A minibinder for an ACT domain-containing protein from Pseudonocardia

A site made of a helix and a neighbouring beta strand poses a mixed chemical problem. On this ACT domain-containing protein from Pseudonocardia, nonpolar side chains lie among charged ones and beside exposed backbone groups. A binder has to fit that surface while compensating for the water it strips from polar atoms.

Target sequence: MSAMSTPSSVDAPADSAVDSAVEGAPSPAACDAHPFSLLVADGGDGLAKVLVTLRSRRYQLRELRADLSGDIGRVEGSVEPDGRDPELLLEQLRRVVAVVRAEHG

Starting binder, 92 residues: GPLNAILSLGKRGRLYVFIIILPGKVEVFRFPKSEGDHSDELRRMYKFIKDAIPKDDPEFDRKLRLASFIAALTAALKNPEMGETFRKIINQ

Structure prediction before any mutation:
Amino acid sequence: MSAMSTPSSVDAPADSAVDSAVEGAPSPAACDAHPFSLLVADGGDGLAKVLVTLRSRRYQLRELRADLSGDIGRVEGSVEPDGRDPELLLEQLRRVVAVVRAEHG
Amino acid sequence: GPLNAILSLGKRGRLYVFIIILPGKVEVFRFPKSEGDHSDELRRMYKFIKDAIPKDDPEFDRKLRLASFIAALTAALKNPEMGETFRKIINQ
Repeated sequence: MSAMSTPSSVDAPADSAVDSAVEGAPSPAACDAHPFSLLVADGGDGLAKVLVTLRSRRYQLRELRADLSGDIGRVEGSVEPDGRDPELLLEQLRRVVAVVRAEHG
Repeated sequence: GPLNAILSLGKRGRLYVFIIILPGKVEVFRFPKSEGDHSDELRRMYKFIKDAIPKDDPEFDRKLRLASFIAALTAALKNPEMGETFRKIINQ
């Protein structure tokens, strides 16, 4: 009974090497978040300033990971796309005094 | 520092997932994206943060305010209603 010889059930993720060939432009729904990777001083106080900046600039957070266990905090995340230049996000984060380094994630 | 923490916000299926790691404690908080009253889980999150700070810590109030503020901002950046609900819980 081959109700559904669903071929995908046998394939590992390798089968999903789907560079969506749909339209040369990348799909907005795929991997279009704007990632950031920060080194942040001052522990929780520094992280709070980063978050205040994201809120005051009206970013929508998709993901966030913050590791404050070391001498310098490591903060990674991404925001939803909203038509603004991804470099603007990094520029705004670099203006935060506690942000020692800001790059795309 | 006294706020040595790992905070992770992301998704897992149809849930927003907060993972909070503090010295000696780890907890996971799950919030359905679709709807629902997040108050009970947010109260559990606030209690977890509060309970992770030793009551005899001379900086208890400052640490609680800072950790709560970070959590509230993170929630608000993901879902404004969650952030507002959490702020109300903090101020009770």

All structures and binding effects described here are computed predictions, not measurements.

In the starting design, binder Ala5, Leu7 and Leu9 form backbone hydrogen bonds with target Leu68, Ala66 and Leu64, respectively, while the binder's second helix lies against the target helix. Each mutant carries one binder edit and is compared with the template, meaning the best design so far.

1. The first edit is leucine 77 to asparagine, in the second helix. The leucine nestles among target Leu51, Leu54, Arg55 and Leu61, and its backbone hydrogen-bonds to target Gln60 and Leu61. Predicted binding is greatly reduced. The model finds no reliable placement for the mutant, plausibly because a short polar amide is a poor filling for a largely nonpolar pocket.

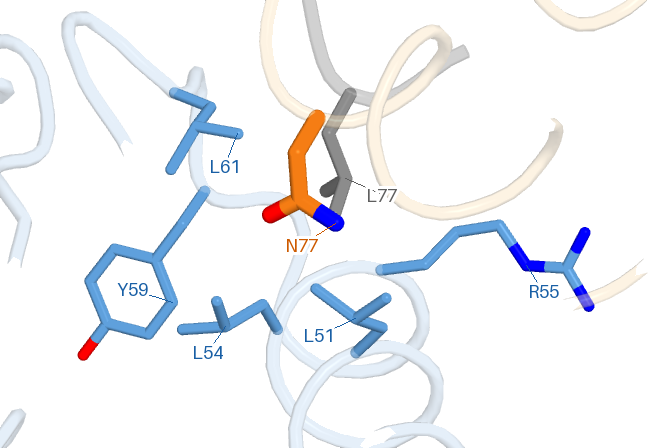
Leucine 77 to asparagine, overlaid near target Leu51, Leu54, Arg55 and Leu61, with the old side chain gray, the new one orange and target residues blue. These views use one predicted model apiece and draw its polar contacts as dashes; only those that persist from model to model count as bonds in the text.

2. Leucine 77 to methionine puts a flexible, unbranched side chain into the same four-residue pocket. This mutant is predicted to bind far worse. Met77 still touches target Leu54, Arg55 and Leu61, but loses Leu51 and both backbone hydrogen bonds, and binder Lys78 loses its bond to target Gln60. Nonpolar character alone seems insufficient without leucine's shape.

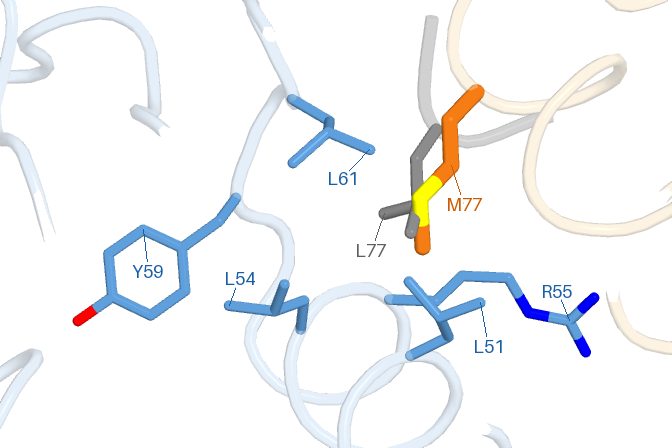
Leucine 77 to methionine, with target Leu51, Leu54, Arg55 and Leu61.

3. Leucine 77 to tyrosine offers an aromatic ring where the leucine meets target Leu51, Leu54, Arg55 and Leu61. The edit is predicted to be strongly deleterious. No dependable bound arrangement emerges, and the ring is probably too large for the space.

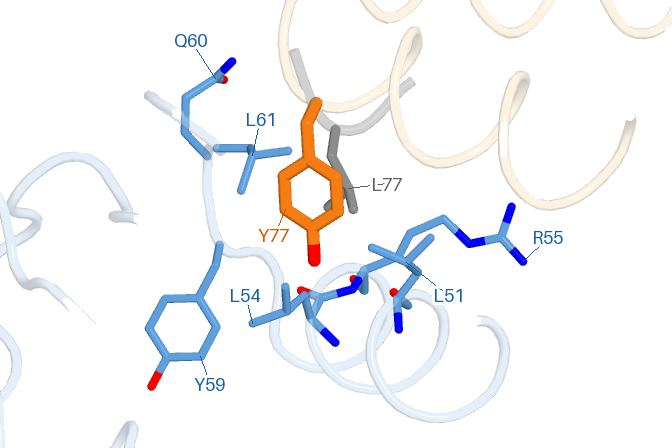
Leucine 77 to tyrosine, overlaid near target Leu51, Leu54, Arg55 and Leu61.

4. One helical turn away, leucine 73 to glutamate replaces a side chain that rests on target Leu51. The edit is predicted to boost binding, and this mutant becomes the template. Glu73 keeps the Leu51 contact and also lies against target Arg55, forming a salt bridge with it. Its methylene groups likely preserve some nonpolar packing while its carboxylate pairs with the positive charge.

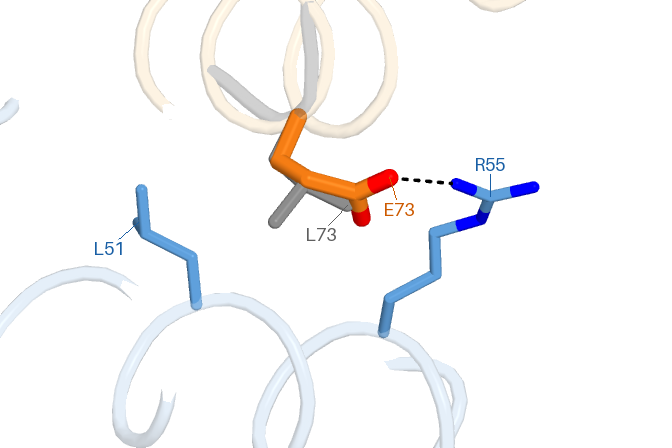
Leucine 73 to glutamate, overlaid near target Leu51 and Arg55.

5. Alanine 76 to glutamine lengthens a second-helix residue that only grazes target Arg55. Predicted binding is essentially unchanged, so the template keeps alanine. Gln76 makes fuller contact with the arginine, but the gain may be offset by the cost of ordering a flexible side chain.

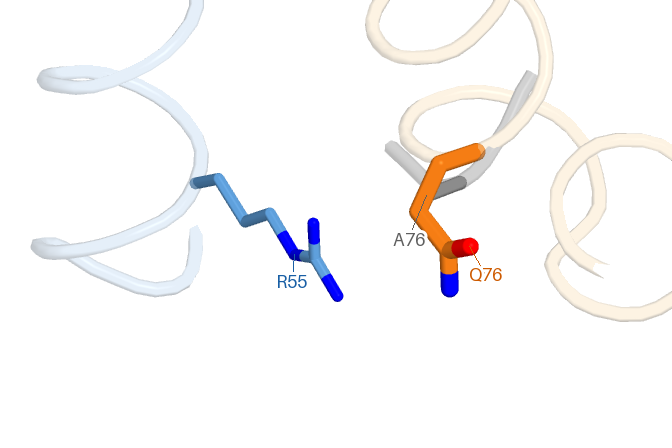
Alanine 76 to glutamine, with target Arg55.

6. Arginine 30 to glutamate reverses a charge in the binder's third strand, where the arginine has no lasting contact with the target. The edit is predicted to be neutral and is not kept. Glu30 finds no steady partner either, which probably explains the indifference to charge.

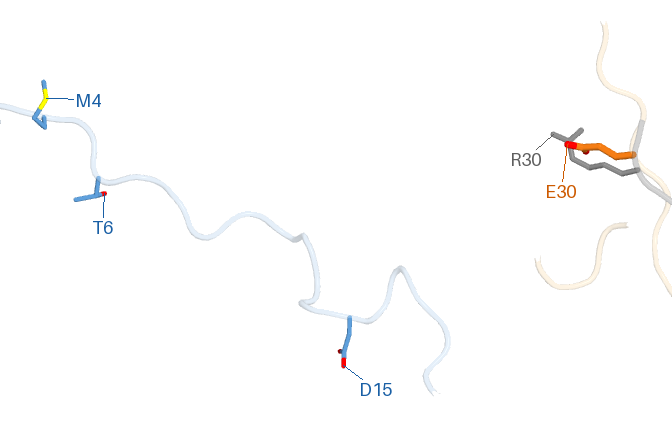
Arginine 30 to glutamate, with target Met4, Thr6 and Asp15.

7. In the same strand, valine 26 to leucine enlarges another residue without a regular target partner. By the model, the mutant is about as likely to bind as the template, which stays. Leu26 also fails to engage the target, so its extra carbon apparently adds nothing to the interface.

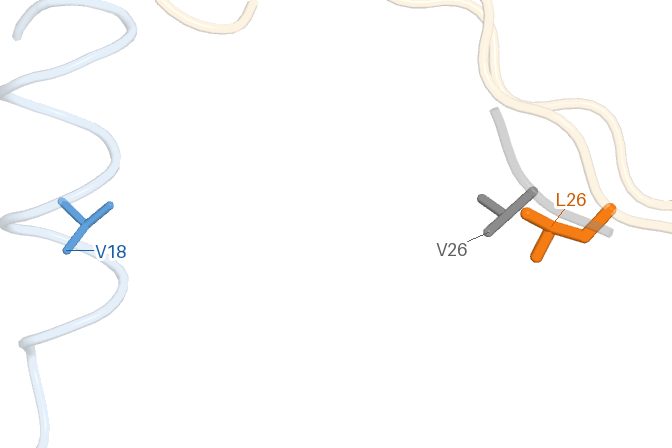
Valine 26 to leucine, with target Val18.

8. Glycine 13 to valine adds a branched side chain at a binder loop position that makes no stable target contact. The mutant is far less likely to bind, by the model. Val13 makes no such contact either, yet the binder sits differently on the target. Direct contacts do not explain the loss; perhaps the loop needs backbone angles that glycine adopts easily and valine resists.

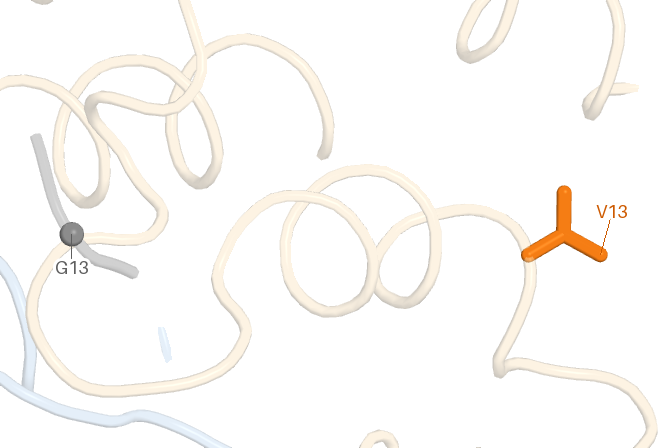
Glycine 13 to valine, overlaid, with no target residue near enough to draw.

9. Arginine 30 to leucine removes the charge from a third-strand residue that has no consistent hold on the target. Predicted binding stays about level, and arginine is retained. Leu30 is equally uninvolved, suggesting that this position accepts positive, negative and nonpolar side chains because it lies outside the interface.

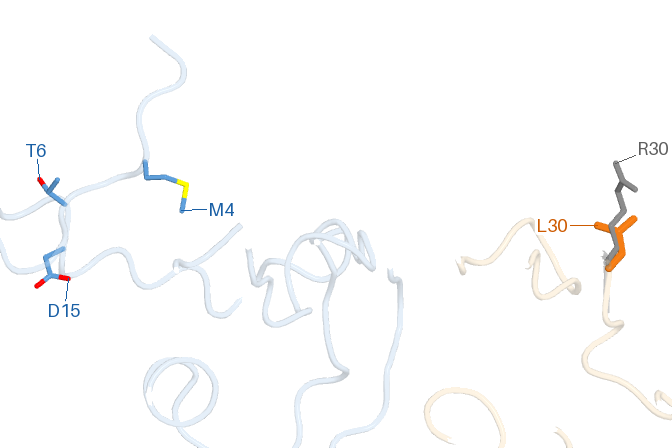
Arginine 30 to leucine, with target Met4, Thr6 and Asp15.

10. Leucine 66 to tyrosine alters the second helix where it lies against target Gly44 and Asp45. The edit is predicted to diminish binding sharply. The model cannot place this mutant with confidence. Because glycine has no side chain, the binder approaches the target backbone here, and there may be too little room for a rigid ring.

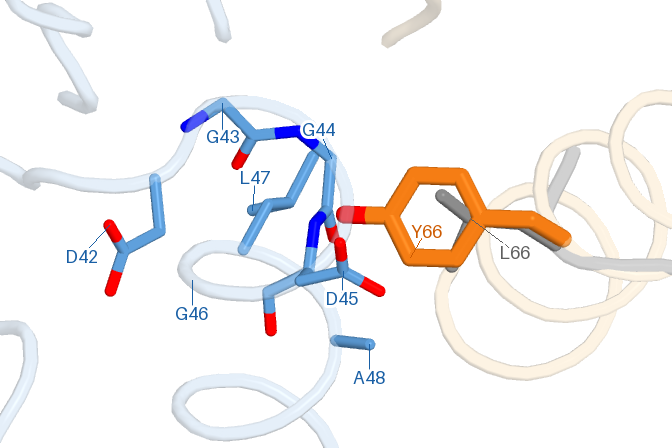
Leucine 66 to tyrosine, overlaid near target residues Asp42 through Ala48.

11. Arginine 87 to glutamate reverses a charge in the binder's third helix that sits near the similarly charged target Arg55. The predicted effect is neutral, and the edit is not carried forward. Glu87 has no steady target contact, although binder Ala76 now settles against Arg55. The repulsion removed was perhaps weak, as it often is between charges exposed to water.

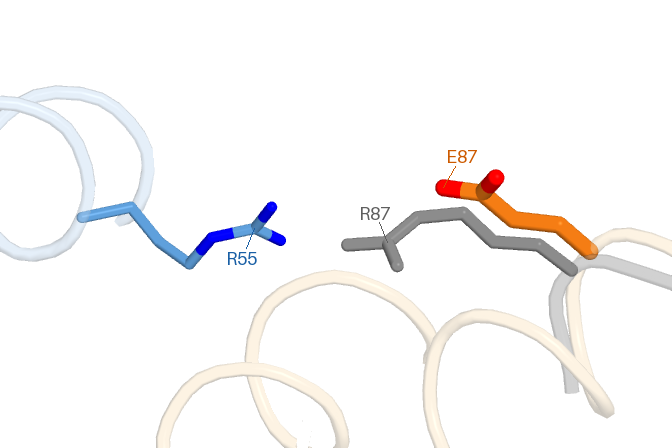
Arginine 87 to glutamate, with target Arg55.

12. Alanine 76 to leucine adds nonpolar bulk where the alanine just brushes target Arg55. The mutant is predicted to bind about as well as the template, so alanine remains. Like glutamine, leucine leans on the arginine, which suggests that extra contact from this position is worth little.

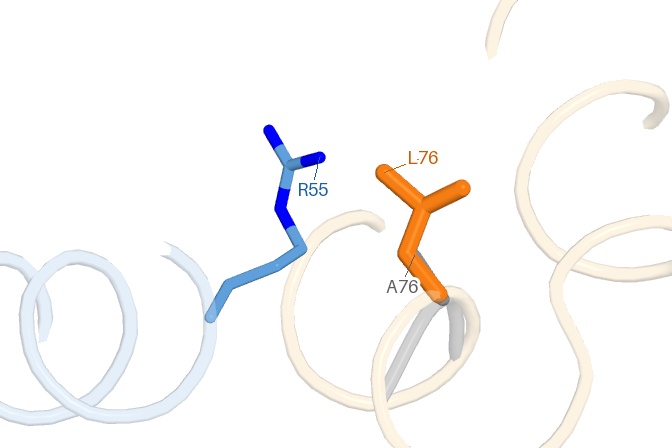
Alanine 76 to leucine, with target Arg55.

13. Alanine 5 to valine changes the loop residue just before the binder's first strand, whose backbone pairs with that of target Leu68. Predicted binding is much the same, and the template is unchanged. Val5 keeps the hydrogen bond and adds packing against Leu68, though possibly too little to matter.

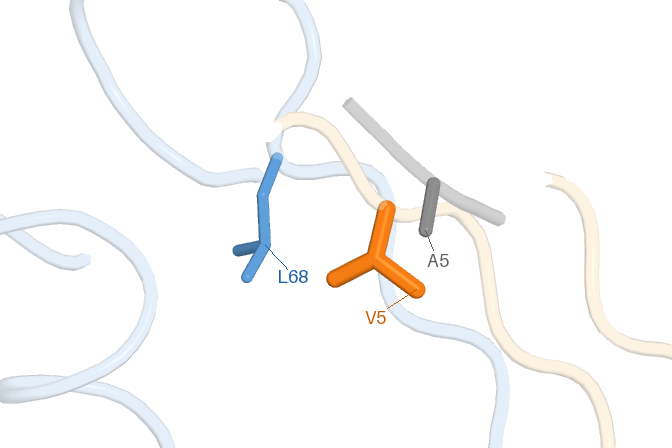
Alanine 5 to valine, with target Leu68.

14. Lysine 78 to leucine replaces a second-helix residue that hydrogen-bonds through its backbone to target Gln60 and through its side chain to the backbone of target Arg62. The edit is predicted to be beneficial and joins Glu73 in the template. The binder shifts, and Leu78 trades both bonds for contact with target Leu61. Covering nonpolar surface may pay more than hydrogen bonds that compete with water, although the shift could also contribute.

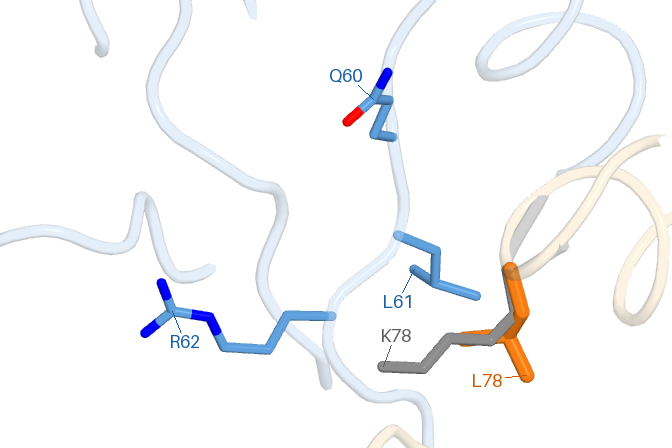
Lysine 78 to leucine, with target Gln60, Leu61 and Arg62.

15. Alanine 5 to leucine returns to the residue held by a backbone hydrogen bond to target Leu68. Predicted binding is improved, making this mutant the template. Leu5 keeps that bond and lies against Leu68, while binder Leu78 gains a backbone hydrogen bond to target Gln60. Leucine's longer reach may cover Leu68 better than valine does, but the two edits are made on different templates, so the comparison is imperfect.

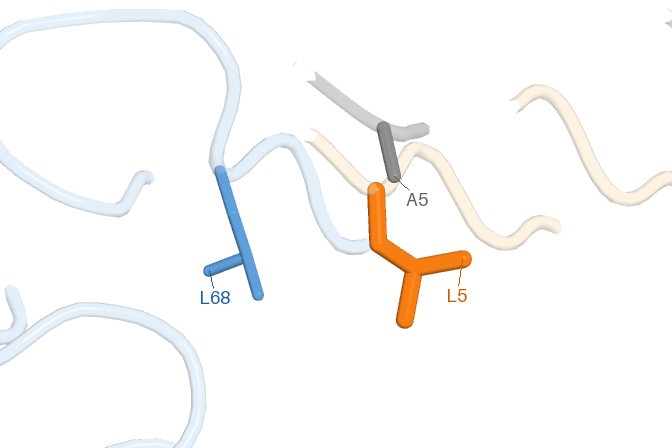
Alanine 5 to leucine, with target Leu68.

16. Asparagine 4 to threonine changes the adjacent loop residue, which touches target Ser69. The edit is predicted to be neutral, and asparagine stays. Thr4 makes the same contact, so either small polar side chain seems adequate.

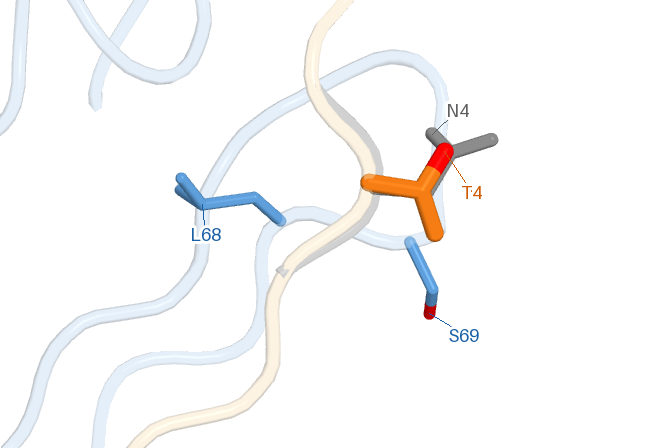
Asparagine 4 to threonine, with target Leu68 and Ser69.

17. Leucine 77 to glutamate introduces a charge where the leucine contacts target Leu51, Leu54, Arg55 and Leu61 and shares a backbone hydrogen bond with Leu61. The mutant is predicted to bind much worse. Glu77 retains only the packing against Leu61, and binder Leu78 loses its bond to target Gln60. No salt bridge to Arg55 forms, so the carboxylate probably gives up water with little in return.

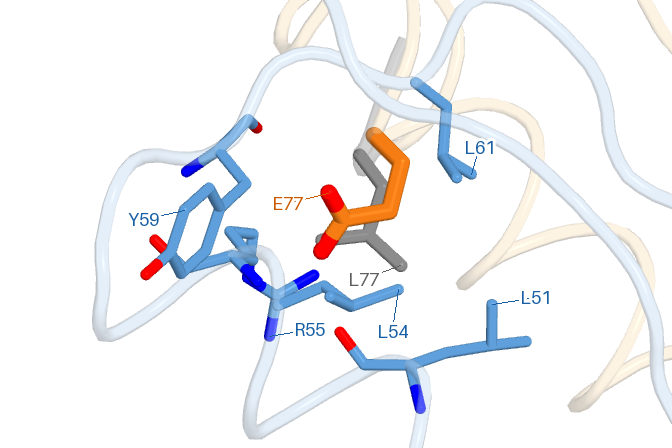
Leucine 77 to glutamate, overlaid near target Leu51, Leu54, Arg55 and Leu61.

The best design overall combines leucine 73 to glutamate, lysine 78 to leucine and alanine 5 to leucine. It is predicted to bind far better than the start, and its interface is modelled with confidence.

Final binder: GPLNLILSLGKRGRLYVFIIILPGKVEVFRFPKSEGDHSDELRRMYKFIKDAIPKDDPEFDRKLRLASFIAAETAALLNPEMGETFRKIINQ

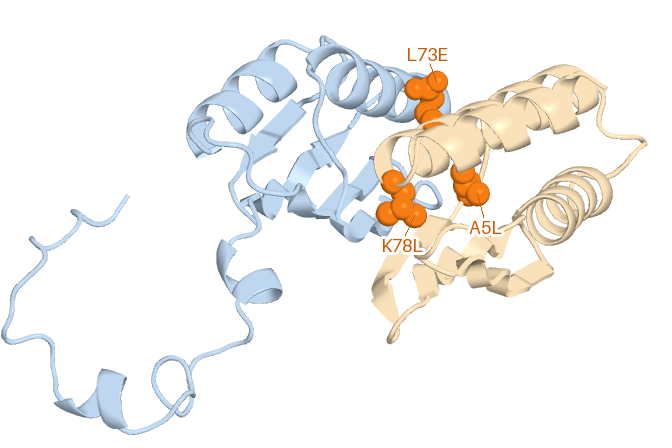
The whole final complex, with the target pale blue, the binder pale orange and side chains that differ from the start as orange spheres.

The predictions favor a binder that holds both the strand and the helix of this target. Along the strand, binder positions 5, 7 and 9 supply backbone hydrogen bonds, with leucines at 5 and 9 covering target Leu68 and Leu61. Along the helix, binder Leu66, Phe69 and Ile70 provide a nonpolar face, and Leu77 fills the pocket among target Leu51, Leu54, Arg55 and Leu61 better than any replacement tried. Beside that pocket, the model prefers glutamate at binder position 73, paired with target Arg55, and leucine over lysine at 78.

The predictions argue against polar, charged, aromatic or unbranched replacements for binder Leu77, tyrosine at 66, and valine in place of the loop's Gly13. The edits tried at binder positions 4, 26, 30, 76 and 87 make little predicted difference, even where they add a contact or remove a like charge.